# Side-chain substitutions in a minibinder against L-2-amino-thiazoline-4-carboxylic acid hydrolase

A loop phenylalanine, with a second phenylalanine beside it, is the most distinctive residue of this site on L-2-amino-thiazoline-4-carboxylic acid hydrolase from Archangiaceae. Neighbouring helices add a more polar surface. The starting binder has 64 residues and meets the site with two helices and their connecting loop.

Target sequence: MPTPAPPLAQIEVSGKALMALLSAMKIVQDKAVKLLAGHGIAPVERDAWYPLGAVLASMRTILVQIGPNTMKAVGRHVPDHVPFPFPVDSIEAALRAIDAAYKASHRGTGDIGGYAYTSQGNRTGRLVCDNPYPCQMDEGVIETMTERFRPKDSFFVHLIHEPQQCRERGGPHCAYIIRW

Starting binder: QRRKKLTPEQKAELERQFRRGLAHYKKNYRALDADSGGGELAAEARSYKRDLRAFKRRYRRRLQ

The predicted pose of the binder on its target:
């Protein structure tokens, strides 16, 4: 009798993260719902959990068939729907909290990567982004978080994607310099 | 509620940052029209335009 293959590490994504996708695509929400259903994600409920593989496939379909600016828009909506597990009151605290919020949005066993923030002083920091999601989503998350927590004495947050540190260009990670 | 006057060097830096931010917001809301489906990201484009307006107000306040 053939033995069933053991399940690989199973990772699920919170429906709260999918609410960010629906919010970014609210003008074409029927298209978003249909796209998710085509990958086995139906219905979309805030308090449900969905297989990571299906979510990633859905996001890759959006990136390829719609565009990278739509994926960035999804990332811009993530902080509205995915809670932080602790209070955040500064731009550096916000950048450090991205990893915790990311990990809290996933459950199961396996390596989902993470985010690593390093202060460089003089209102400058570096965020290394290591995850299986499209990197345009990271850009949206970082943009929203840094503007939300920009100090009153800062005029503009400059977000610089390091050109040689991009997982869409063959690198193992993306990396951003944040200057505020 | 008194604000300190900017030095000429501070004013020049503020102008450089303003030009950078202006280019950033305009690039982003224009890029949203390039994604397929025309108008699908109209809410996001409106959000960037709103942020640009707030950014311009912030610039004017810094100059007062």
């Amino acid at each position: 009798m053939p033995t069933p293959a053991p399940p690989l590490a199973q990772i699920e994504v919170s429906g709260k993260a999918l609410m960010a996708l629906l919010s970014a695509m609210k003008i074409v929400q029927d298209k978003a719902v249909k796209l998710l259903a085509g990958h086995g994600i139906a219905p979309v409920e805030r308090d449900a959990w969905y297989p990571l593989g299906a979510v990633l496939a859905s996001m890759r379909t959006i990136l390829v068939q719609i565009g990278p600016n739509t994926m960035k828009a999804v990332g811009r909506h993530v902080p509205d729907h995915v809670p932080f597990p602790f209070p955040v009151d500064s731009i550096e605290a916000a950048l450090r909290a991205i990893d915790a919020a990311y990990k809290a949005s996933h459950r199961g066993t396996g390596d989902i990567g993470g985010y690593a923030y390093t202060s460089q002083g003089n209102r400058t920091g570096r965020l290394v982004c290591d995850n299986p999601y499209p990197c345009q989503m990271d850009e949206g998350v970082i943009e929203t978080m840094t503007e939300r927590f920009r100090p009153k004495d800062s005029f503009f947050v400059h977000l610089i994607h390091e050109p040689q540190q991009c997982r869409e260009r063959g690198g193992p990670h993306c990396a951003y310099i944040i200057r505020w | 509620q008194r604000r300190k006057k900017l030095t000429p060097e501070q004013k020049a830096e503020l102008e450089r940052q303003f030009r950078r931010g202006l280019a950033h917001y305009k690039k982003n809301y224009r890029a949203l029209d390039a994604d397929s489906g025309g108008g699908e990201l109209a809410a996001e484009a409106r959000s960037y335009k709103r942020d640009l307006r707030a950014f311009k107000r912030r610039y004017r306040r810094r100059l007062q």

All structures and effects described here are computed, and none has been confirmed by experiment. Each candidate is made from, and compared with, the best design so far, called the template.

(1) F55L shortens a residue of the binder's second helix that rests against target Phe155 and Phe156. The predicted effect is positive, and the candidate becomes the template. Leucine keeps both contacts, while binder His24 gains a hydrogen bond to target Glu143 and binder Tyr25 reaches Phe156. A smaller, still hydrophobic side chain may let the first helix settle closer.

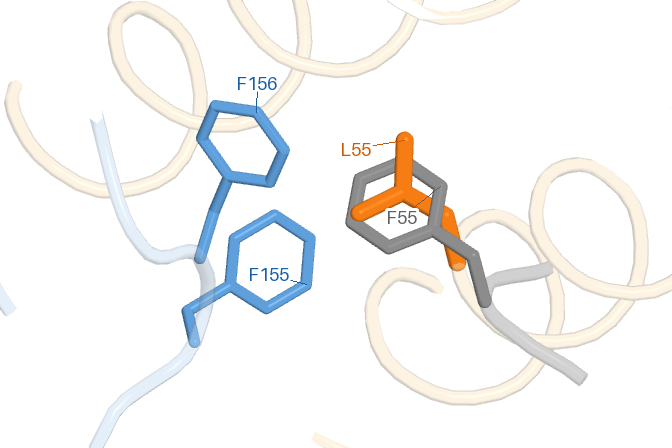
F55L beside target Phe155 and Phe156, with the old side chain gray, the new one orange and target residues blue. In every panel, a dashed line is a polar contact in that particular model; only those that persist from model to model count as bonds in the text.

(2) G21S adds a side chain in the first helix, where glycine only grazes target Phe156. The predicted effect is strongly negative. No reliable binding arrangement emerges, so contacts cannot explain the loss, although there may simply be no room for serine.

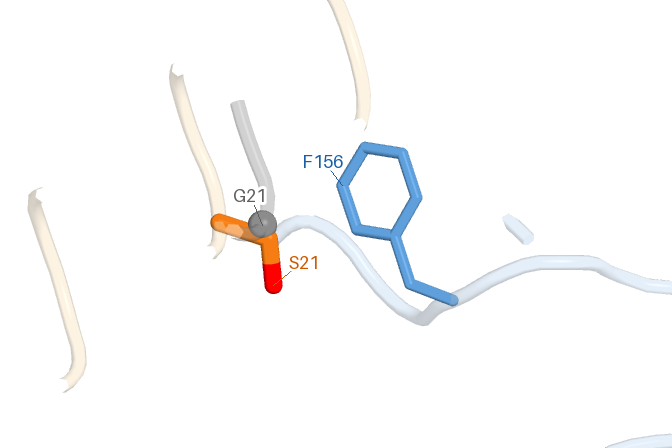
G21S near target Phe156.

(3) A34Q alters a loop residue that brushes target Asn69, and L55S replaces the leucine lying against target Phe155 and Phe156. Together they have a large negative predicted effect. Gln34 stays peripheral, while Ser55 touches both phenylalanines and hydrogen-bonds to the Phe155 backbone. Binder His24 loses its bond to target Glu143. Reduced hydrophobic cover at position 55 is a plausible cause, but neither substitution is isolated.

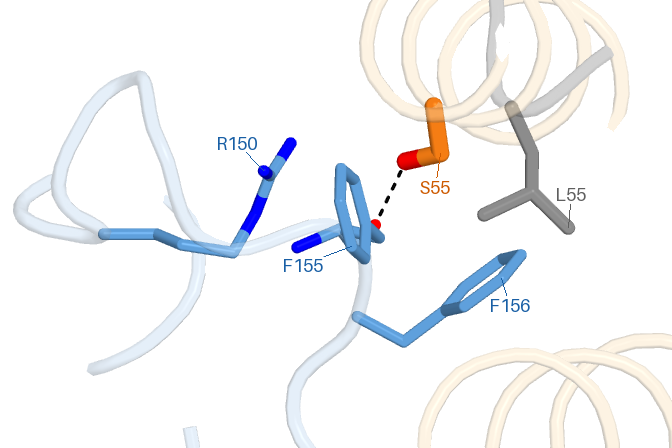
L55S with target Arg150, Phe155 and Phe156.

(4) E40A and L41G trim the binder's loop, where Glu40 touches target Val28 and Leu41 meets target Asn69 and Thr70. The predicted effect is neutral, and the template stays. Ala40 makes only glancing contacts and Gly41 no steady ones, suggesting that the original side chains contribute little.

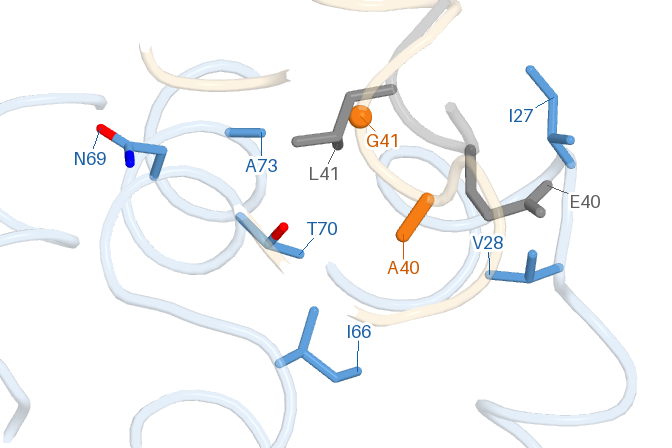
E40A and L41G near target Val28, Ile66, Asn69 and Thr70.

(5) Q17E puts a charge on a first-helix residue that lies against target Phe155. The prediction is essentially unchanged, and the substitution is not kept. Glutamate preserves the contact, probably because it closely resembles glutamine in shape.

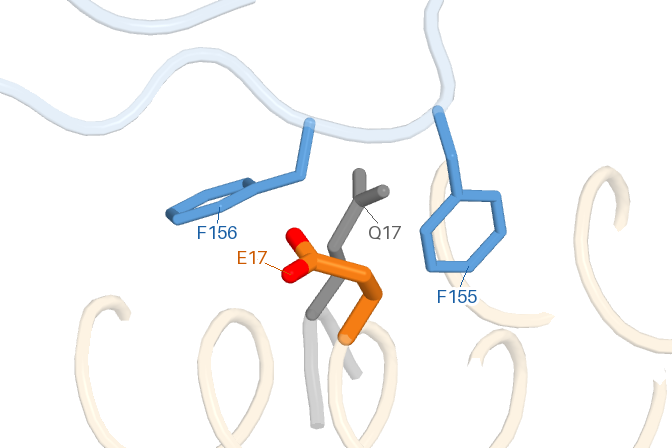
Q17E beside target Phe155 and Phe156.

(6) R58Q replaces a second-helix arginine that touches target Phe155, hydrogen-bonds to its backbone and lies against the like-charged target Arg150. Here the predicted effect is negative. Glutamine still touches Phe155 but bonds instead to the backbone of target Lys152 and Ser154, and the first helix loses hydrogen bonds to target Glu143 and Lys72. Arginine's reach and backbone bond may outweigh any repulsion.

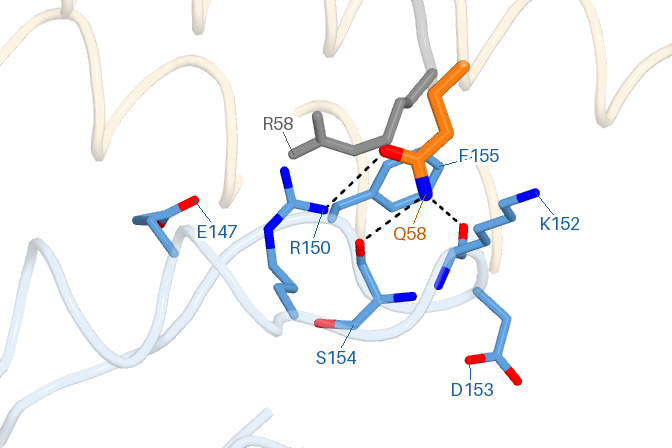
R58Q with target Arg150, Lys152, Ser154 and Phe155.

(7) D35L removes a loop aspartate that hydrogen-bonds to the backbone and side chains of target Asn69 and Thr70. R62T shortens a second-helix arginine that touches target Phe155 and bonds to the backbone of target Lys152. The predicted effect is sharply negative, and the binder cannot be placed with confidence. Leucine cannot reproduce the aspartate's hydrogen bonds, which may explain the loss, though R62T could also be responsible.

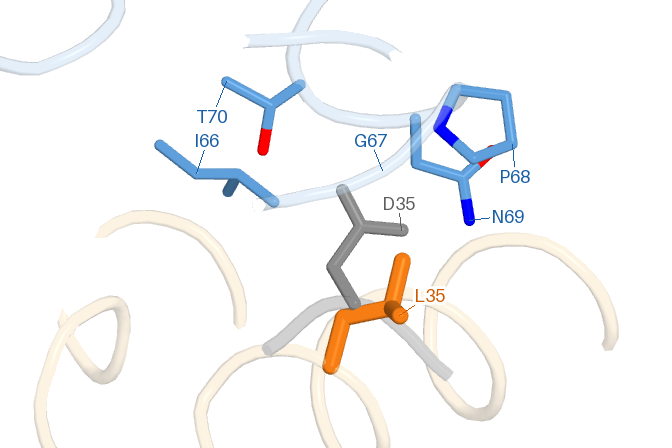
D35L beside the target segment from Ile66 to Thr70.

(8) L55K introduces a charge where leucine contacts target Phe155 and Phe156. A large negative effect is predicted. Lysine still touches both and forms a salt bridge with target Glu147, but it sits near target Arg150, and binder His24 loses its hold on target Glu143 and Phe156. As with serine, polarity seems ill suited to this aromatic patch.

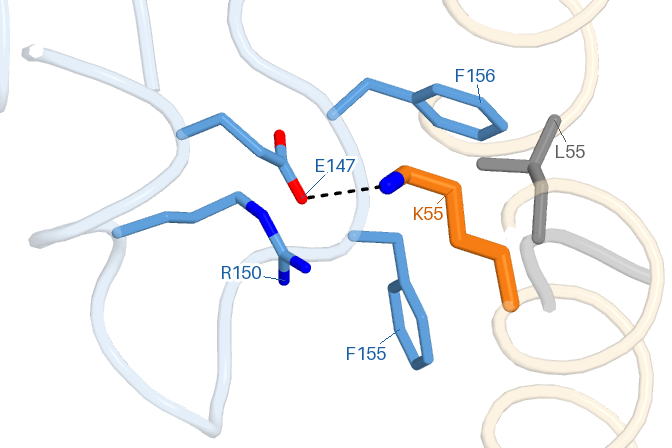
L55K among target Glu147, Arg150, Phe155 and Phe156.

(9) L32F enlarges a first-helix residue touching target Asn69, while R62W replaces the arginine that meets target Phe155 and the Lys152 backbone. The predicted effect is positive, and both substitutions enter the template. Phe32 contacts target Asn69 and Lys72, and Trp62 lies along target Asp153, Ser154 and Phe155. Binder Tyr48 gains hydrogen bonds to target Lys72 and Arg76, although binder Ala31 and Asp35 give up some contacts. The broad rings probably cover more of the site, but their contributions cannot be separated.

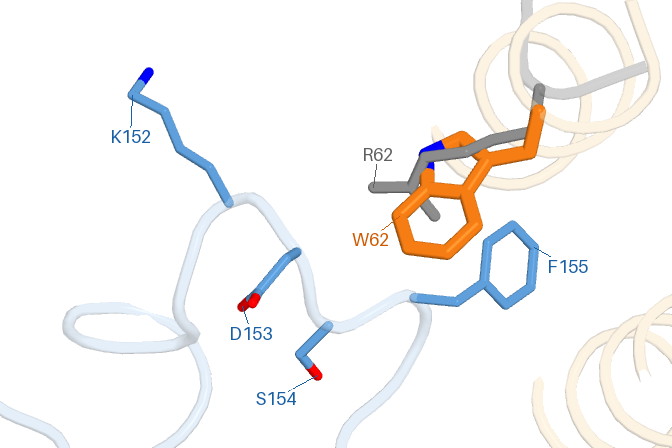
R62W along target Lys152, Asp153, Ser154 and Phe155.

(10) Q17E and G21D place acids in the first helix, where glutamine touches target Phe155 and glycine skims target Phe156. The pair has a strongly negative predicted effect and yields no dependable complex. Crowding at position 21 would fit the serine result, but Glu17 may contribute.

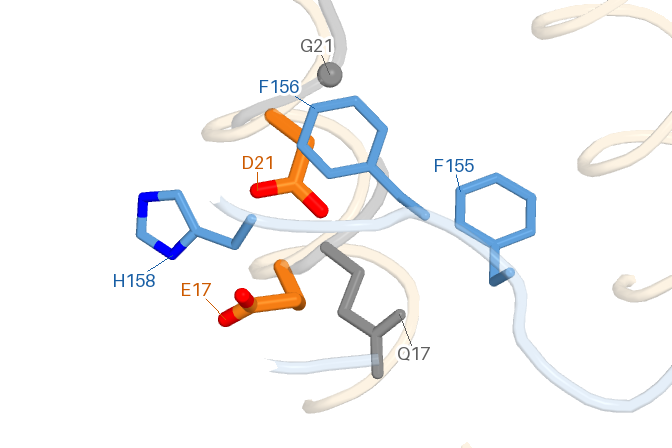
Q17E and G21D, laid onto the template's pose, near target Phe155, Phe156 and His158.

(11) Q17E, at the contact with target Phe155, is now paired with A43E, at a second-helix alanine that has no steady target partner. The predicted effect is severely negative. With the binder's placement uncertain, no contacts explain the result, and either acid could be the cause.

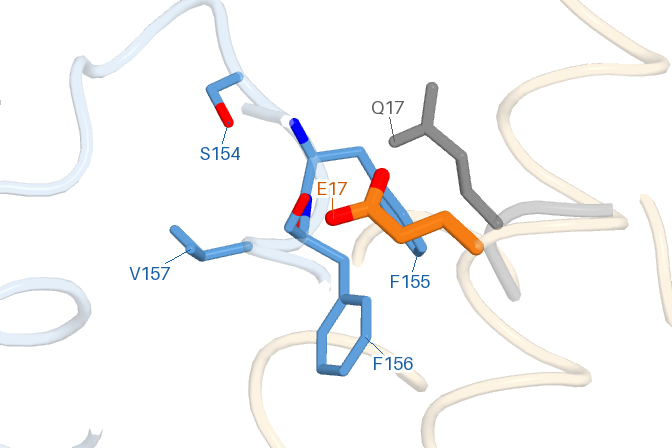
Q17E, laid onto the template's pose, beside target Ser154 through Val157.

(12) H24Y changes the first-helix histidine that bonds to target Glu143 and touches target Phe156, and A43E again replaces the unengaged alanine. The predicted effect is negligible, so neither is retained. Tyr24 keeps the histidine's partners and adds a hydrogen bond to target Lys72, while Glu43 forms a salt bridge with target Lys26. These polar contacts may only repay the cost of shedding water. Unless tyrosine masks a penalty, Glu43 is tolerated.

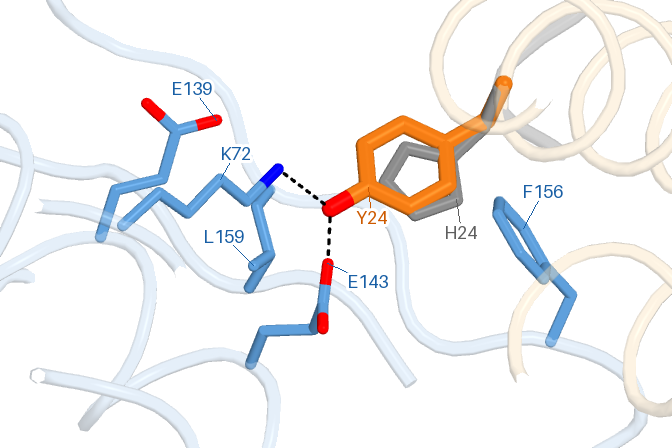
H24Y with target Lys72, Glu143 and Phe156.

(13) L41M puts a more flexible side chain at a loop position touching target Asn69. Little change is predicted, and the template stands. Methionine shifts to target Thr70 and Ala73, and binder Arg58 gains a salt bridge with target Glu147. Taken with candidate 4, this suggests a permissive position.

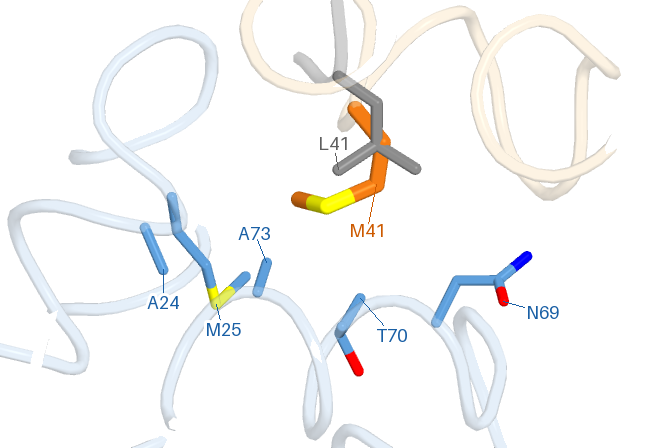
L41M near target Asn69, Thr70 and Ala73.

(14) Q17E is made alone on the current template, where glutamine still rests on target Phe155. The predicted effect is strongly negative, with no reliable placement of the binder. A substitution that is neutral in candidate 5 is thus harmful once Phe32 and Trp62 are present, and could account for candidates 10 and 11. The contacts do not show why, though losing Arg62 may leave the acid without a compensating charge.

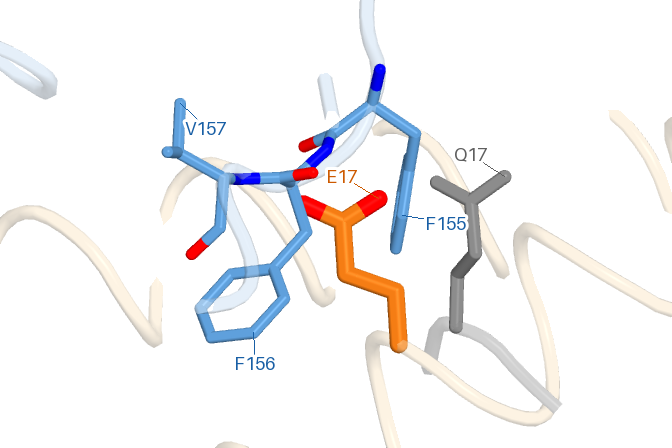
Q17E, laid onto the template's pose, near target Phe155, Phe156 and Val157.

(15) F18L shrinks a first-helix residue touching target Phe155, and R58F replaces the arginine that lies against target Arg150 and bonds to the Phe155 backbone. Their predicted effect is heavily negative, and no trustworthy complex results. Loss of the arginine's backbone bond would agree with candidate 6, but reduced packing at position 18 may also matter.

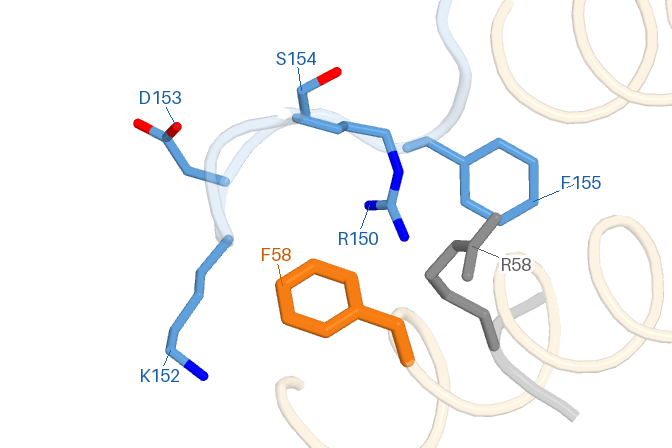
R58F, laid onto the template's pose, with target Arg150 and Lys152 through Phe155.

The best design is candidate 9, which carries L32F, F55L and R62W. It is predicted to be far better than the starting binder, and its interface is modelled with confidence.

Final binder: QRRKKLTPEQKAELERQFRRGLAHYKKNYRAFDADSGGGELAAEARSYKRDLRALKRRYRRWLQ

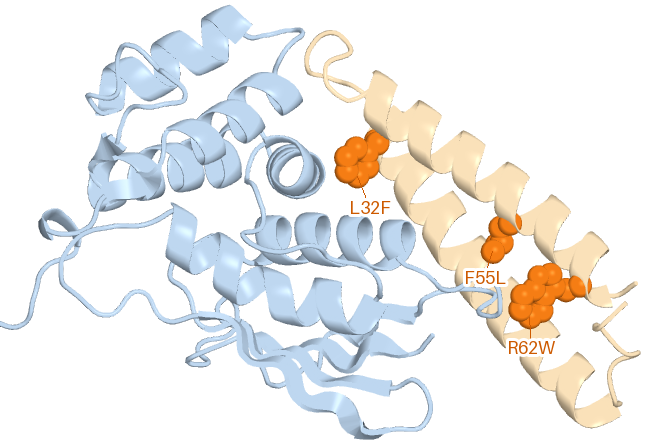
The final complex, with the target pale blue, the binder pale orange and the side chains from L32F, F55L and R62W as orange spheres.

The predictions favor a binder that surrounds target Phe155 and Phe156 with largely hydrophobic surface. Binder Leu14, Phe18, Tyr25, Leu55, Tyr59 and Trp62 supply much of it, and position 55 fares best with leucine. Around this patch, the predictions favor keeping glycine at 21, arginine at 58 and uncharged glutamine at 17. Against the target's helices, binder His24, Asn28, Glu44, Ser47 and Tyr48 provide polar partners for target Lys72, Arg76, His77 and Glu143, although only position 24 is varied, and it appears to accept tyrosine. Aromatic residues at binder positions 32 and 62 help as a pair, whereas positions 40 and 41 seem undemanding.

The changes to avoid are a polar residue at 55, an added side chain at 21, replacement of Arg58, and glutamate at 17 alongside Phe32 and Trp62. Binder Asp35 and Phe18 also merit caution, though the evidence for each comes only from paired substitutions.